Q: The target is the bacterial molybdopterin synthase sulfur carrier subunit.

Target sequence: MPELTVLYFAHLRDQRGLDSERIASTAVTARDLYRELTQRHGLTLPERTVIVAVNESMVNWDAPLADGDTVVFLPPVSGG

Starting minibinder sequence: QEINLIFSPSDAKRFIKMILKSFARKAKQGASVIIIKDKAFDPFGILRDVYKIEERDANGKVTIFNVYVN

Modelled complex:
């Protein structure tokens, strides 16, 4: 089963209670992963308000995930 | 593209470390990164620090991260 590292920043870190974790997941895309984590841990930010990066590069939400990927969720502030 | 982030000191440190970690790989592809730490970007004097991080990819596309540390 694929294993991923997930990094949480700002409000998402506060909600999750961790700055990072290693998880086993069969999520196919960044969106699938975010929906899984939102449901599992009660994250409240819609994906449209969050920037996702995979292996240090910003990606769209349909980006495929692979075993060993590092996925980062960045909630920017509005207004800037 | 310009992205504004409000981080705790620990989140800012983690984010900048991540940017620097990726730099060697991205530089080989023709990208560049400039990081400026300057409280002059905090006109109201209410923040601990401000970082402006400019990433330019190999195609010349610029992304600016404004990291406001509170």
């Amino acid at each position: 089963m694929p294993e991923l590292t997930v990094l949480y920043f700002a409000h998402l870190r506060d909600q999750r209670g961790l700055d990072s974790e290693r998880i086993a997941s069969t999520a196919v895309t960044a969106r699938d992963l975010y929906r899984e984590l939102t449901q599992r841990h009660g994250l409240t930010l819609p994906e449209r308000t969050v920037i996702v990066a995979v292996n240090e590069s910003m990606v769209n939400w349909d980006a495929p995930l692979a075993d060993g990927d590092t996925v980062v969720f960045l909630p920017p502030v509005s207004g800037g | 593209q310009e992205i504004n982030l409000i981080f705790s000191p620990s989140d800012a440190k983690r984010f900048i470390k991540m940017i620097l970690k990726s730099f060697a790989r991205k530089a080989k592809q023709g990208a560049s990164v400039i990081i400026i730490k300057d409280k002059a970007f905090d006109p109201f004097g209410i923040l601990r620090d401000v970082y402006k991080i400019e990433e330019r990819d190999a195609n010349g596309k610029v992304t600016i991260f404004n990291v406001y540390v509170n």

A: All structures and binding effects here are computed, and would need experiments to confirm them.

Q: The first trial makes Glu2Ser/Met18Gln in the starting binder, our initial template. Glu2, in the first strand, has no lasting target contact, while Met18, in the helix, rests on target Val72. Does the pair favour binding or disfavour it?

A: It strongly disfavours predicted binding, and the binder has no reliable placement. A polar amide may suit the hydrophobic Val72 poorly, though the two changes aren't separated.

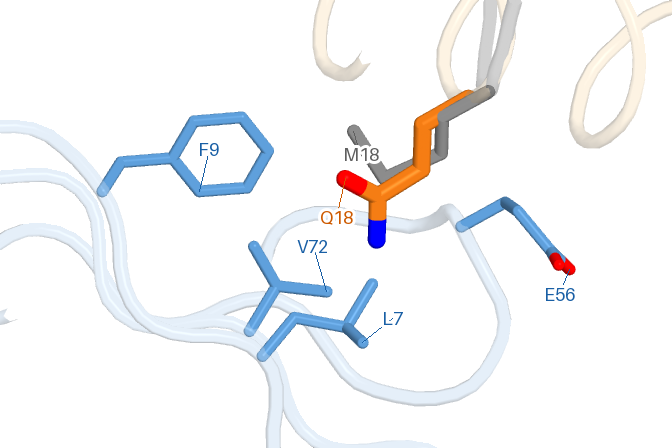
Met18Gln overlaid on the template's pose near target Phe9, Glu56 and Val72, with the old side chain gray, the new one orange and target residues blue. Each close-up shows one of several predicted models, with close polar atoms joined by dashes; only those that persist from model to model count as bonds in the text.

Q: Binder Arg25, in the helix, forms a salt bridge with target Glu56 and a hydrogen bond to the backbone of target Asn55. Is Arg25Tyr a stronger or weaker binder than the template?

A: Weaker, in the prediction. Tyr25 keeps neither interaction, probably because a neutral ring cannot replace a long, positive side chain beside an acidic loop residue.

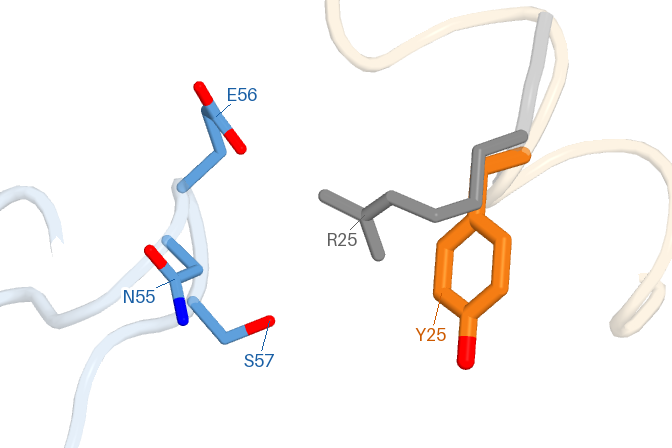
Arg25Tyr with target Asn55, Glu56 and Ser57.

Q: In the binder's helix, Arg14 hydrogen-bonds to the target backbone at Tyr8 and Asp19, pairs with Asp19's charge and lies against Phe9, though near the target's positive Arg13. Say whether Arg14Ala raises binding.

A: It doesn't; predicted binding falls sharply, leaving no dependable bound arrangement. A methyl group can supply neither the hydrogen bonds nor the salt bridge, which apparently outweigh any repulsion from target Arg13.

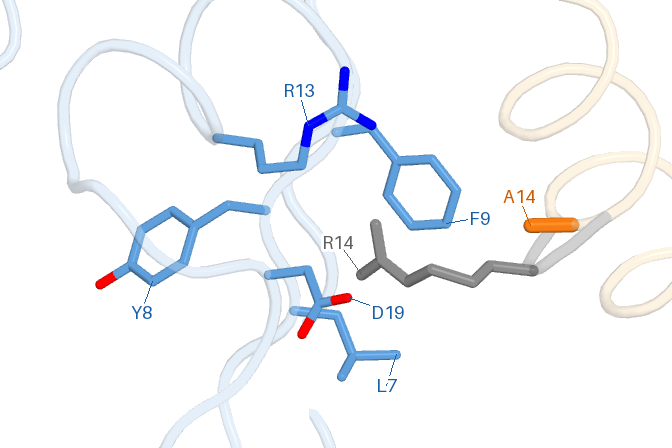
Arg14Ala with target Tyr8, Phe9, Arg13 and Asp19.

Q: Asp11Tyr/Arg14Lys changes that arginine and its helix neighbour Asp11, which touches target Phe9, forms a salt bridge with target Arg13 and hydrogen-bonds to the backbone of target Ala10. What is the impact on binding strength?

A: Computed binding strength decreases greatly, and the pose becomes uncertain. Tyrosine removes a negative charge, while lysine stays positive but lacks arginine's spread of hydrogen-bond donors. Either could be responsible.

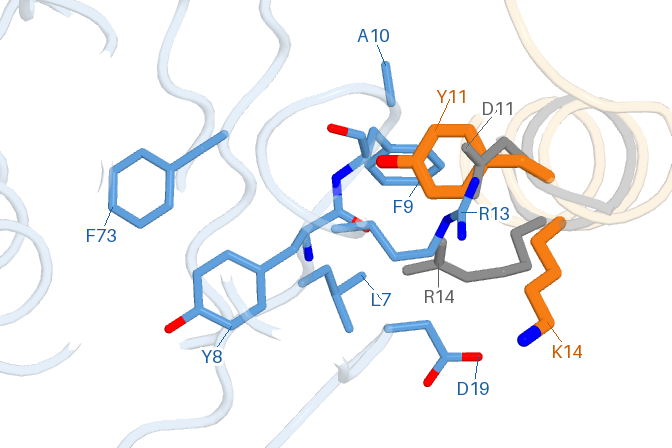
Asp11Tyr/Arg14Lys overlaid on the template's pose near target Phe9, Ala10, Arg13 and Asp19.

Q: Binder Ile3, in the first strand, sits against target Ile51 and Met58, and binder Arg25 pairs with target Glu56. How does Ile3Tyr/Arg25Phe bind compared with the template?

A: It is predicted to bind far more weakly. Tyr3 reaches the same partners, but Phe25 makes no lasting contact. The lost salt bridge probably contributes, and since the drop exceeds that of Arg25Tyr, the bulkier Tyr3 may also cost something.

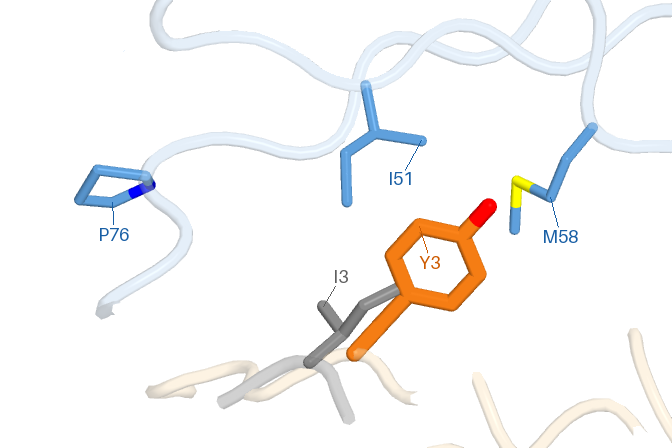
Ile3Tyr with target Ile51, Met58 and Pro76.

Q: Leu5, in the binder's first strand, touches target Pro76, and Phe15, in its helix, meets target Phe9 and Leu74. Does Leu5Val/Phe15Tyr favour binding or disfavour it?

A: It heavily disfavours modelled binding, and no trustworthy pose emerges. Valine shortens one hydrophobic side chain and tyrosine adds a hydroxyl to another, so either might spoil the fit to this nonpolar surface.

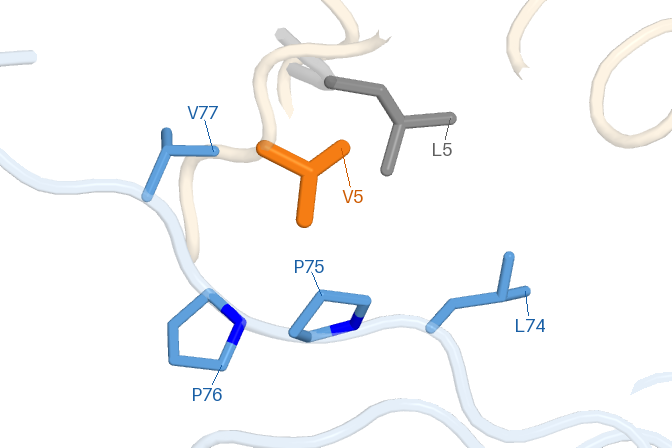
Leu5Val with target Leu74, Pro75, Pro76 and Val77.

Q: Binder Gln29, in the helix, and Asp49, in the third strand, have no regular contact with the target. Is Gln29Asp/Asp49Glu a stronger or weaker binder than the template?

A: Much weaker, as computed, with no clear docking position. The contacts don't explain this, which is a reason for caution about blaming only the interface residue in other paired changes.

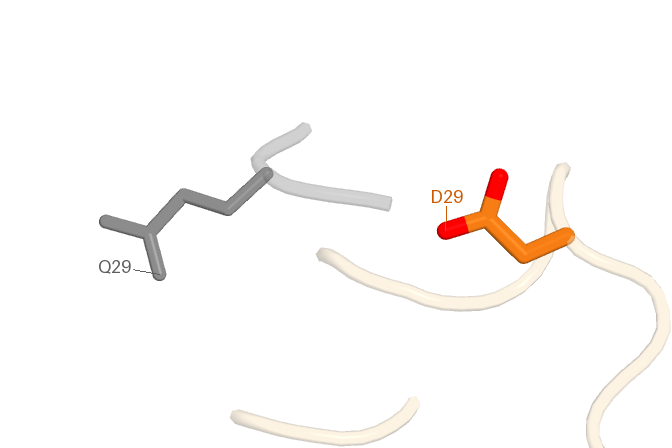
Gln29Asp overlaid on the template's pose, with no target residue near enough to draw.

Q: Gln1, at the start of the binder's first strand, only grazes target Met58, while binder Asp11 engages target Phe9, Ala10 and Arg13. Say whether Gln1Leu/Asp11Tyr raises binding.

A: It doesn't; it lowers predicted binding greatly, and the binder cannot be placed reliably. Both variants containing Asp11Tyr fare badly, suggesting that a small acid belongs beside target Arg13, although neither tests that change alone.

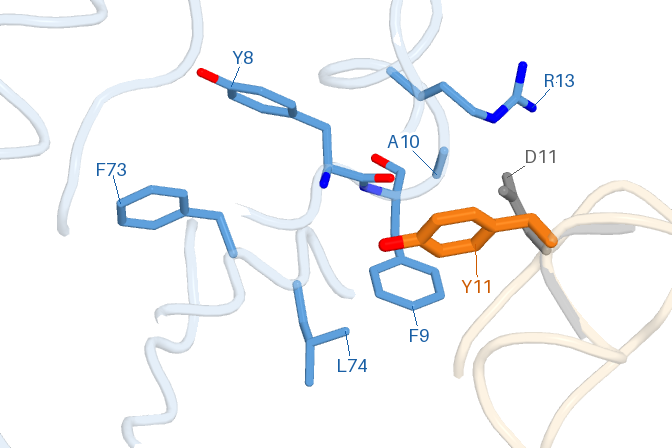
Asp11Tyr overlaid on the template's pose near target Phe9, Ala10 and Arg13.

Q: Leu5Phe changes only the binder's strand residue that touches target Pro76. Identify its impact on binding strength.

A: Predicted binding strength increases, and this variant becomes the template. Phe5 spans target Leu74, Pro75 and Pro76, so its broad ring probably covers this hydrophobic stretch better. Elsewhere, binder Met18, Lys21 and Ser22 gain interactions with target Glu56 as binder Lys26 loses one. Binder Ile3 and Phe15 also lose touch with target Met58 and Phe9, respectively.

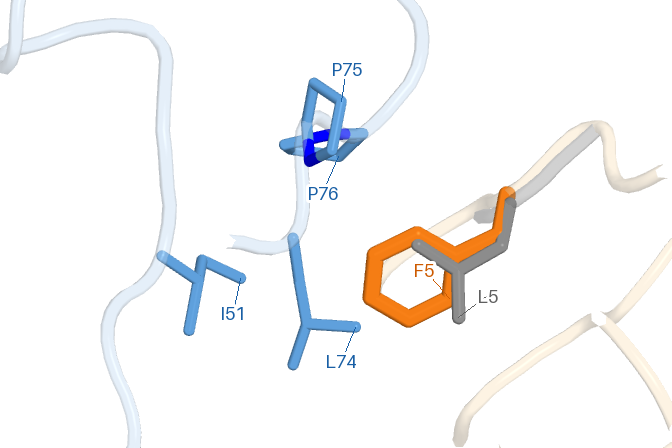
Leu5Phe with target Ile51, Leu74, Pro75 and Pro76.

Q: In the binder's first strand, Gln1 now has no lasting contact and Ile6 leans on target Val77. Describe how Gln1Met/Ile6Leu binds compared with the template.

A: It is expected to bind about as well, so the template stays. Met1 finds no partner, Leu6 keeps the Val77 contact, and binder Phe15 regains target Phe9. The two similarly sized hydrophobic residues seem interchangeable at position 6.

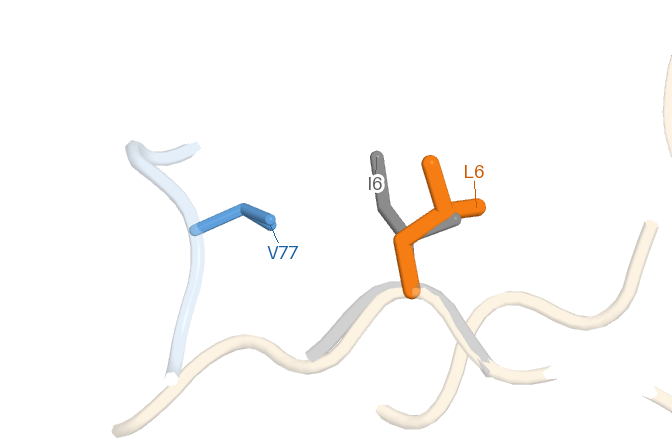
Ile6Leu with target Val77.

Q: Ile6Leu/Thr63Ile combines that same change beside target Val77 with one in the binder's fourth strand, where Thr63 has no regular target contact. Does it favour binding or disfavour it?

A: It favours predicted binding, and both changes enter the template. Leu6 still meets Val77, while binder Ile3 and Phe15 recover target Met58 and Phe9. The previous trial points toward Thr63Ile as the useful change, but Ile63 makes no consistent contact, so any benefit is presumably indirect.

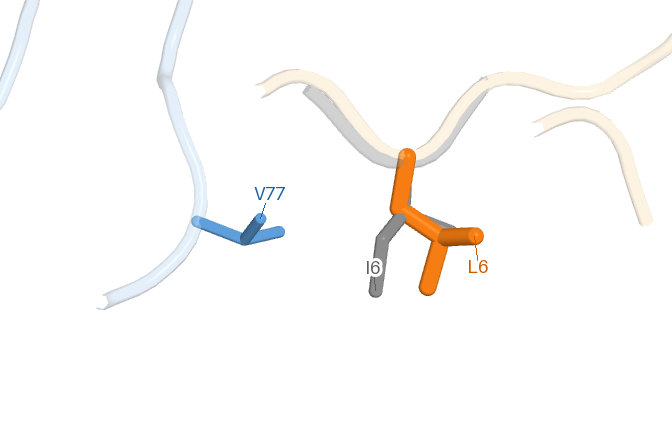
Ile6Leu beside target Val77.

Q: Binder Phe5 covers target Leu74, Pro75 and Pro76. Is Phe5Asn a stronger or weaker binder than the template?

A: Far weaker, by prediction, and without a settled pose. Asparagine is small and polar, and these target side chains offer it no hydrogen bonds. That fits a preference for a large nonpolar surface at position 5.

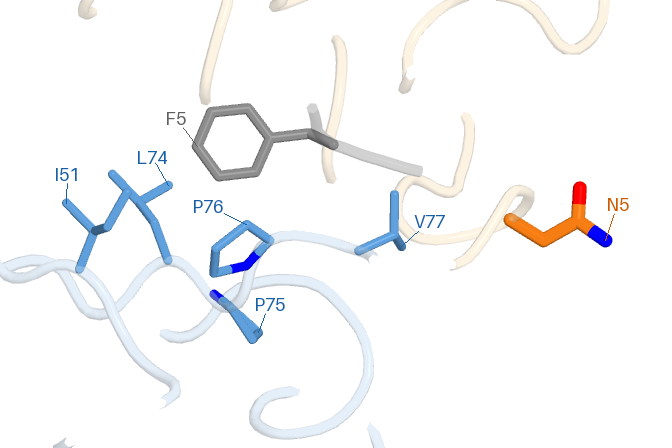
Phe5Asn overlaid on the template's pose near target Leu74, Pro75 and Pro76.

Q: Binder Ile3 touches target Ile51 and Met58, whereas binder Ile63 has no consistent partner. Say whether Ile3Met/Ile63Phe raises binding.

A: It doesn't; it lowers computed binding. Met3 keeps Ile51 but loses Met58, and Phe63 gains nothing. Both changes remove a branched residue well suited to strands, so poorer packing or a less stable sheet could be the cause.

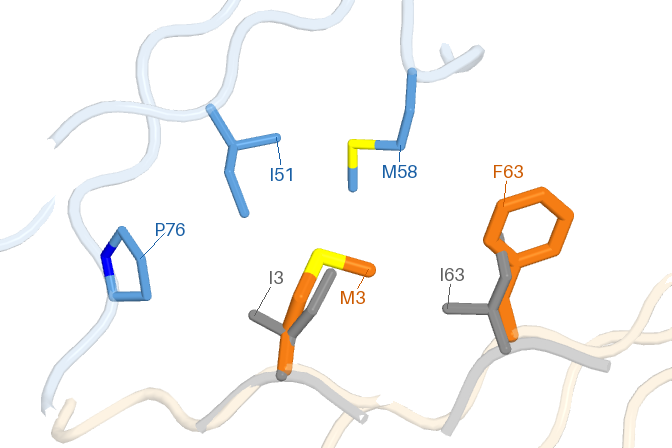
Ile3Met/Ile63Phe with target Ile51, Met58 and Pro76.

Q: Phe15, in the binder's helix, lies against target Phe9 and Leu74. What impact does Phe15Gln have on binding strength?

A: Modelled binding strength decreases steeply, with no credible placement of the binder. This single change suggests that the ring is a hydrophobic anchor, which a flexible polar amide cannot replace.

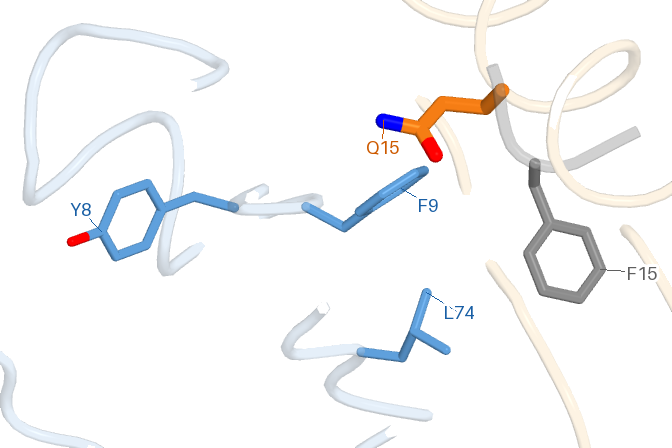
Phe15Gln overlaid on the template's pose near target Tyr8, Phe9 and Leu74.

Q: Phe5Leu/Asn70Gln replaces the binder's ring over target Leu74, Pro75 and Pro76, along with its terminal loop residue, which has no lasting contact. How does this variant bind compared with the template?

A: More weakly, the prediction says. Leu5 only brushes the target from Leu74 to Val77. Among other shifts, binder Arg14 regains a salt bridge with target Asp19 that had lapsed, while binder Met18 and Lys21 lose target Glu56. The result mirrors Leu5Phe, so losing the ring is the likely cause.

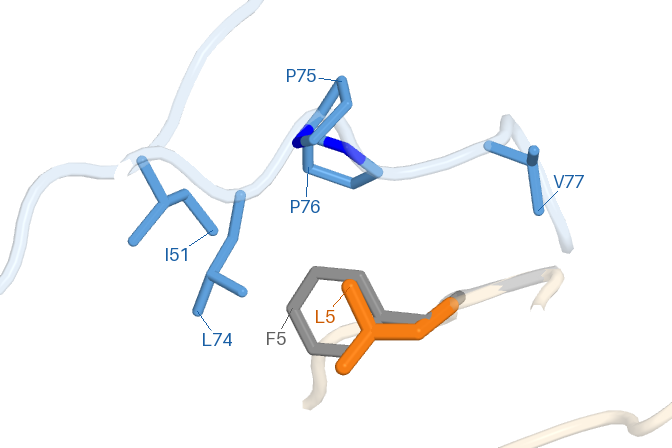
Phe5Leu with target Leu74, Pro75, Pro76 and Val77.

Q: Binder Phe23, in the helix, and Ile34, in the second strand, make no sustained target contact. Does Phe23Lys/Ile34Thr favour binding or disfavour it?

A: It favours computed binding, and both changes join the template. Neither new residue engages the target. Binder Arg14 recovers its salt bridge with target Asp19, binder Lys26 replaces Ser22 in bonding to the backbone of target Glu56, and binder Ser8 loses a hydrogen bond to target Arg13. The helix may sit a little differently, but the contacts give no direct explanation and neither change can take sole credit.

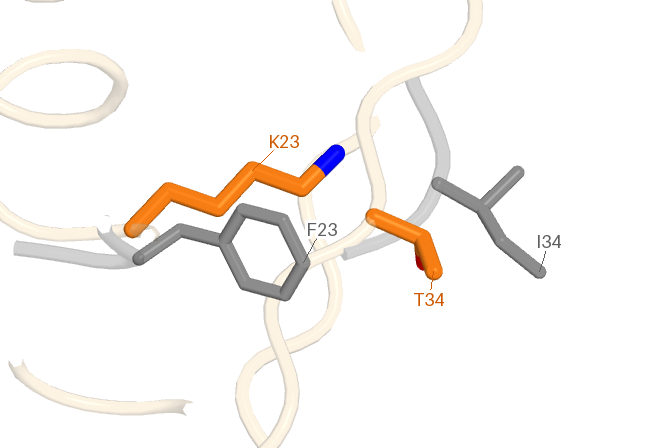
Phe23Lys/Ile34Thr, with no target residue near enough to draw.

Q: Binder Arg14 holds target Tyr8, Phe9 and Asp19, and binder Ile63 now just grazes target Met58. Is Arg14Glu/Ile63Tyr a stronger or weaker binder than the template?

A: Much weaker, as predicted. Glu14 retains only Phe9, Tyr63 has no lasting contact, and binder Ile3 loses target Met58. Putting an acid near target Asp19 while removing the hydrogen bonds to the backbone probably explains much of this, in line with Arg14Ala.

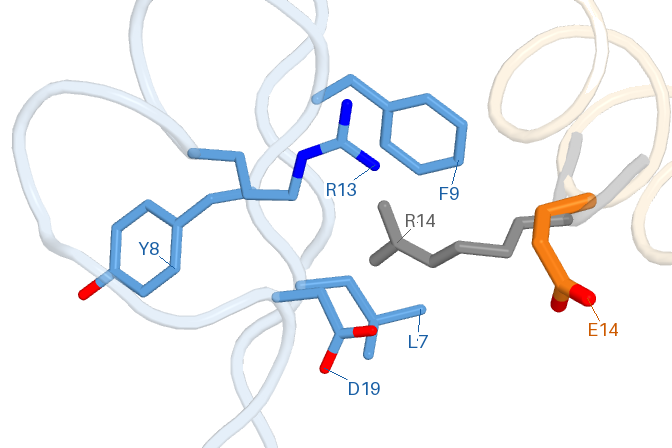
Arg14Glu with target Tyr8, Phe9, Arg13 and Asp19.

Q: Which design is best overall?

A: The one carrying Leu5Phe/Ile6Leu/Phe23Lys/Ile34Thr/Thr63Ile. It is predicted to bind far better than the start, with a confidently modelled interface.

Its sequence: QEINFLFSPSDAKRFIKMILKSKARKAKQGASVTIIKDKAFDPFGILRDVYKIEERDANGKVIIFNVYVN

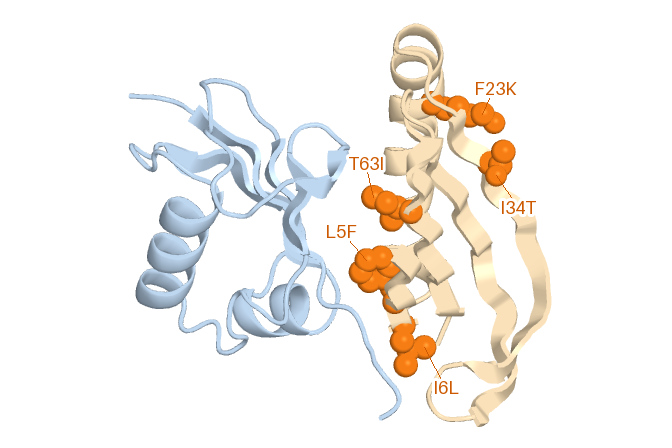
The whole final complex, with the target pale blue, the binder pale orange and side chains that differ from the start as orange spheres.

Q: What does this target want from a binder?

A: The predictions favour a hydrophobic centre with matched charges on either side. In the binder's first strand, that means isoleucine at 3 against target Ile51 and Met58, phenylalanine at 5 over target Leu74 to Pro76, and leucine or isoleucine at 6 beside target Val77, whose backbone pairs with that of binder Asn4. In the helix, Phe15 covers target Phe9 and Leu74, and Met18 meets target Val72. Binder Phe7, Phe44 and Phe65 add packing, though no trial tests them.

Among the charges, the predictions favour binder Arg14 facing target Asp19, binder Arg25 facing target Glu56 and probably binder Asp11 facing target Arg13. They argue against polar residues at 5 and 15, removing either arginine and, less certainly, glutamine at 18 or tyrosine at 11. Changes away from the interface can move predicted binding in either direction, so they should not be assumed harmless.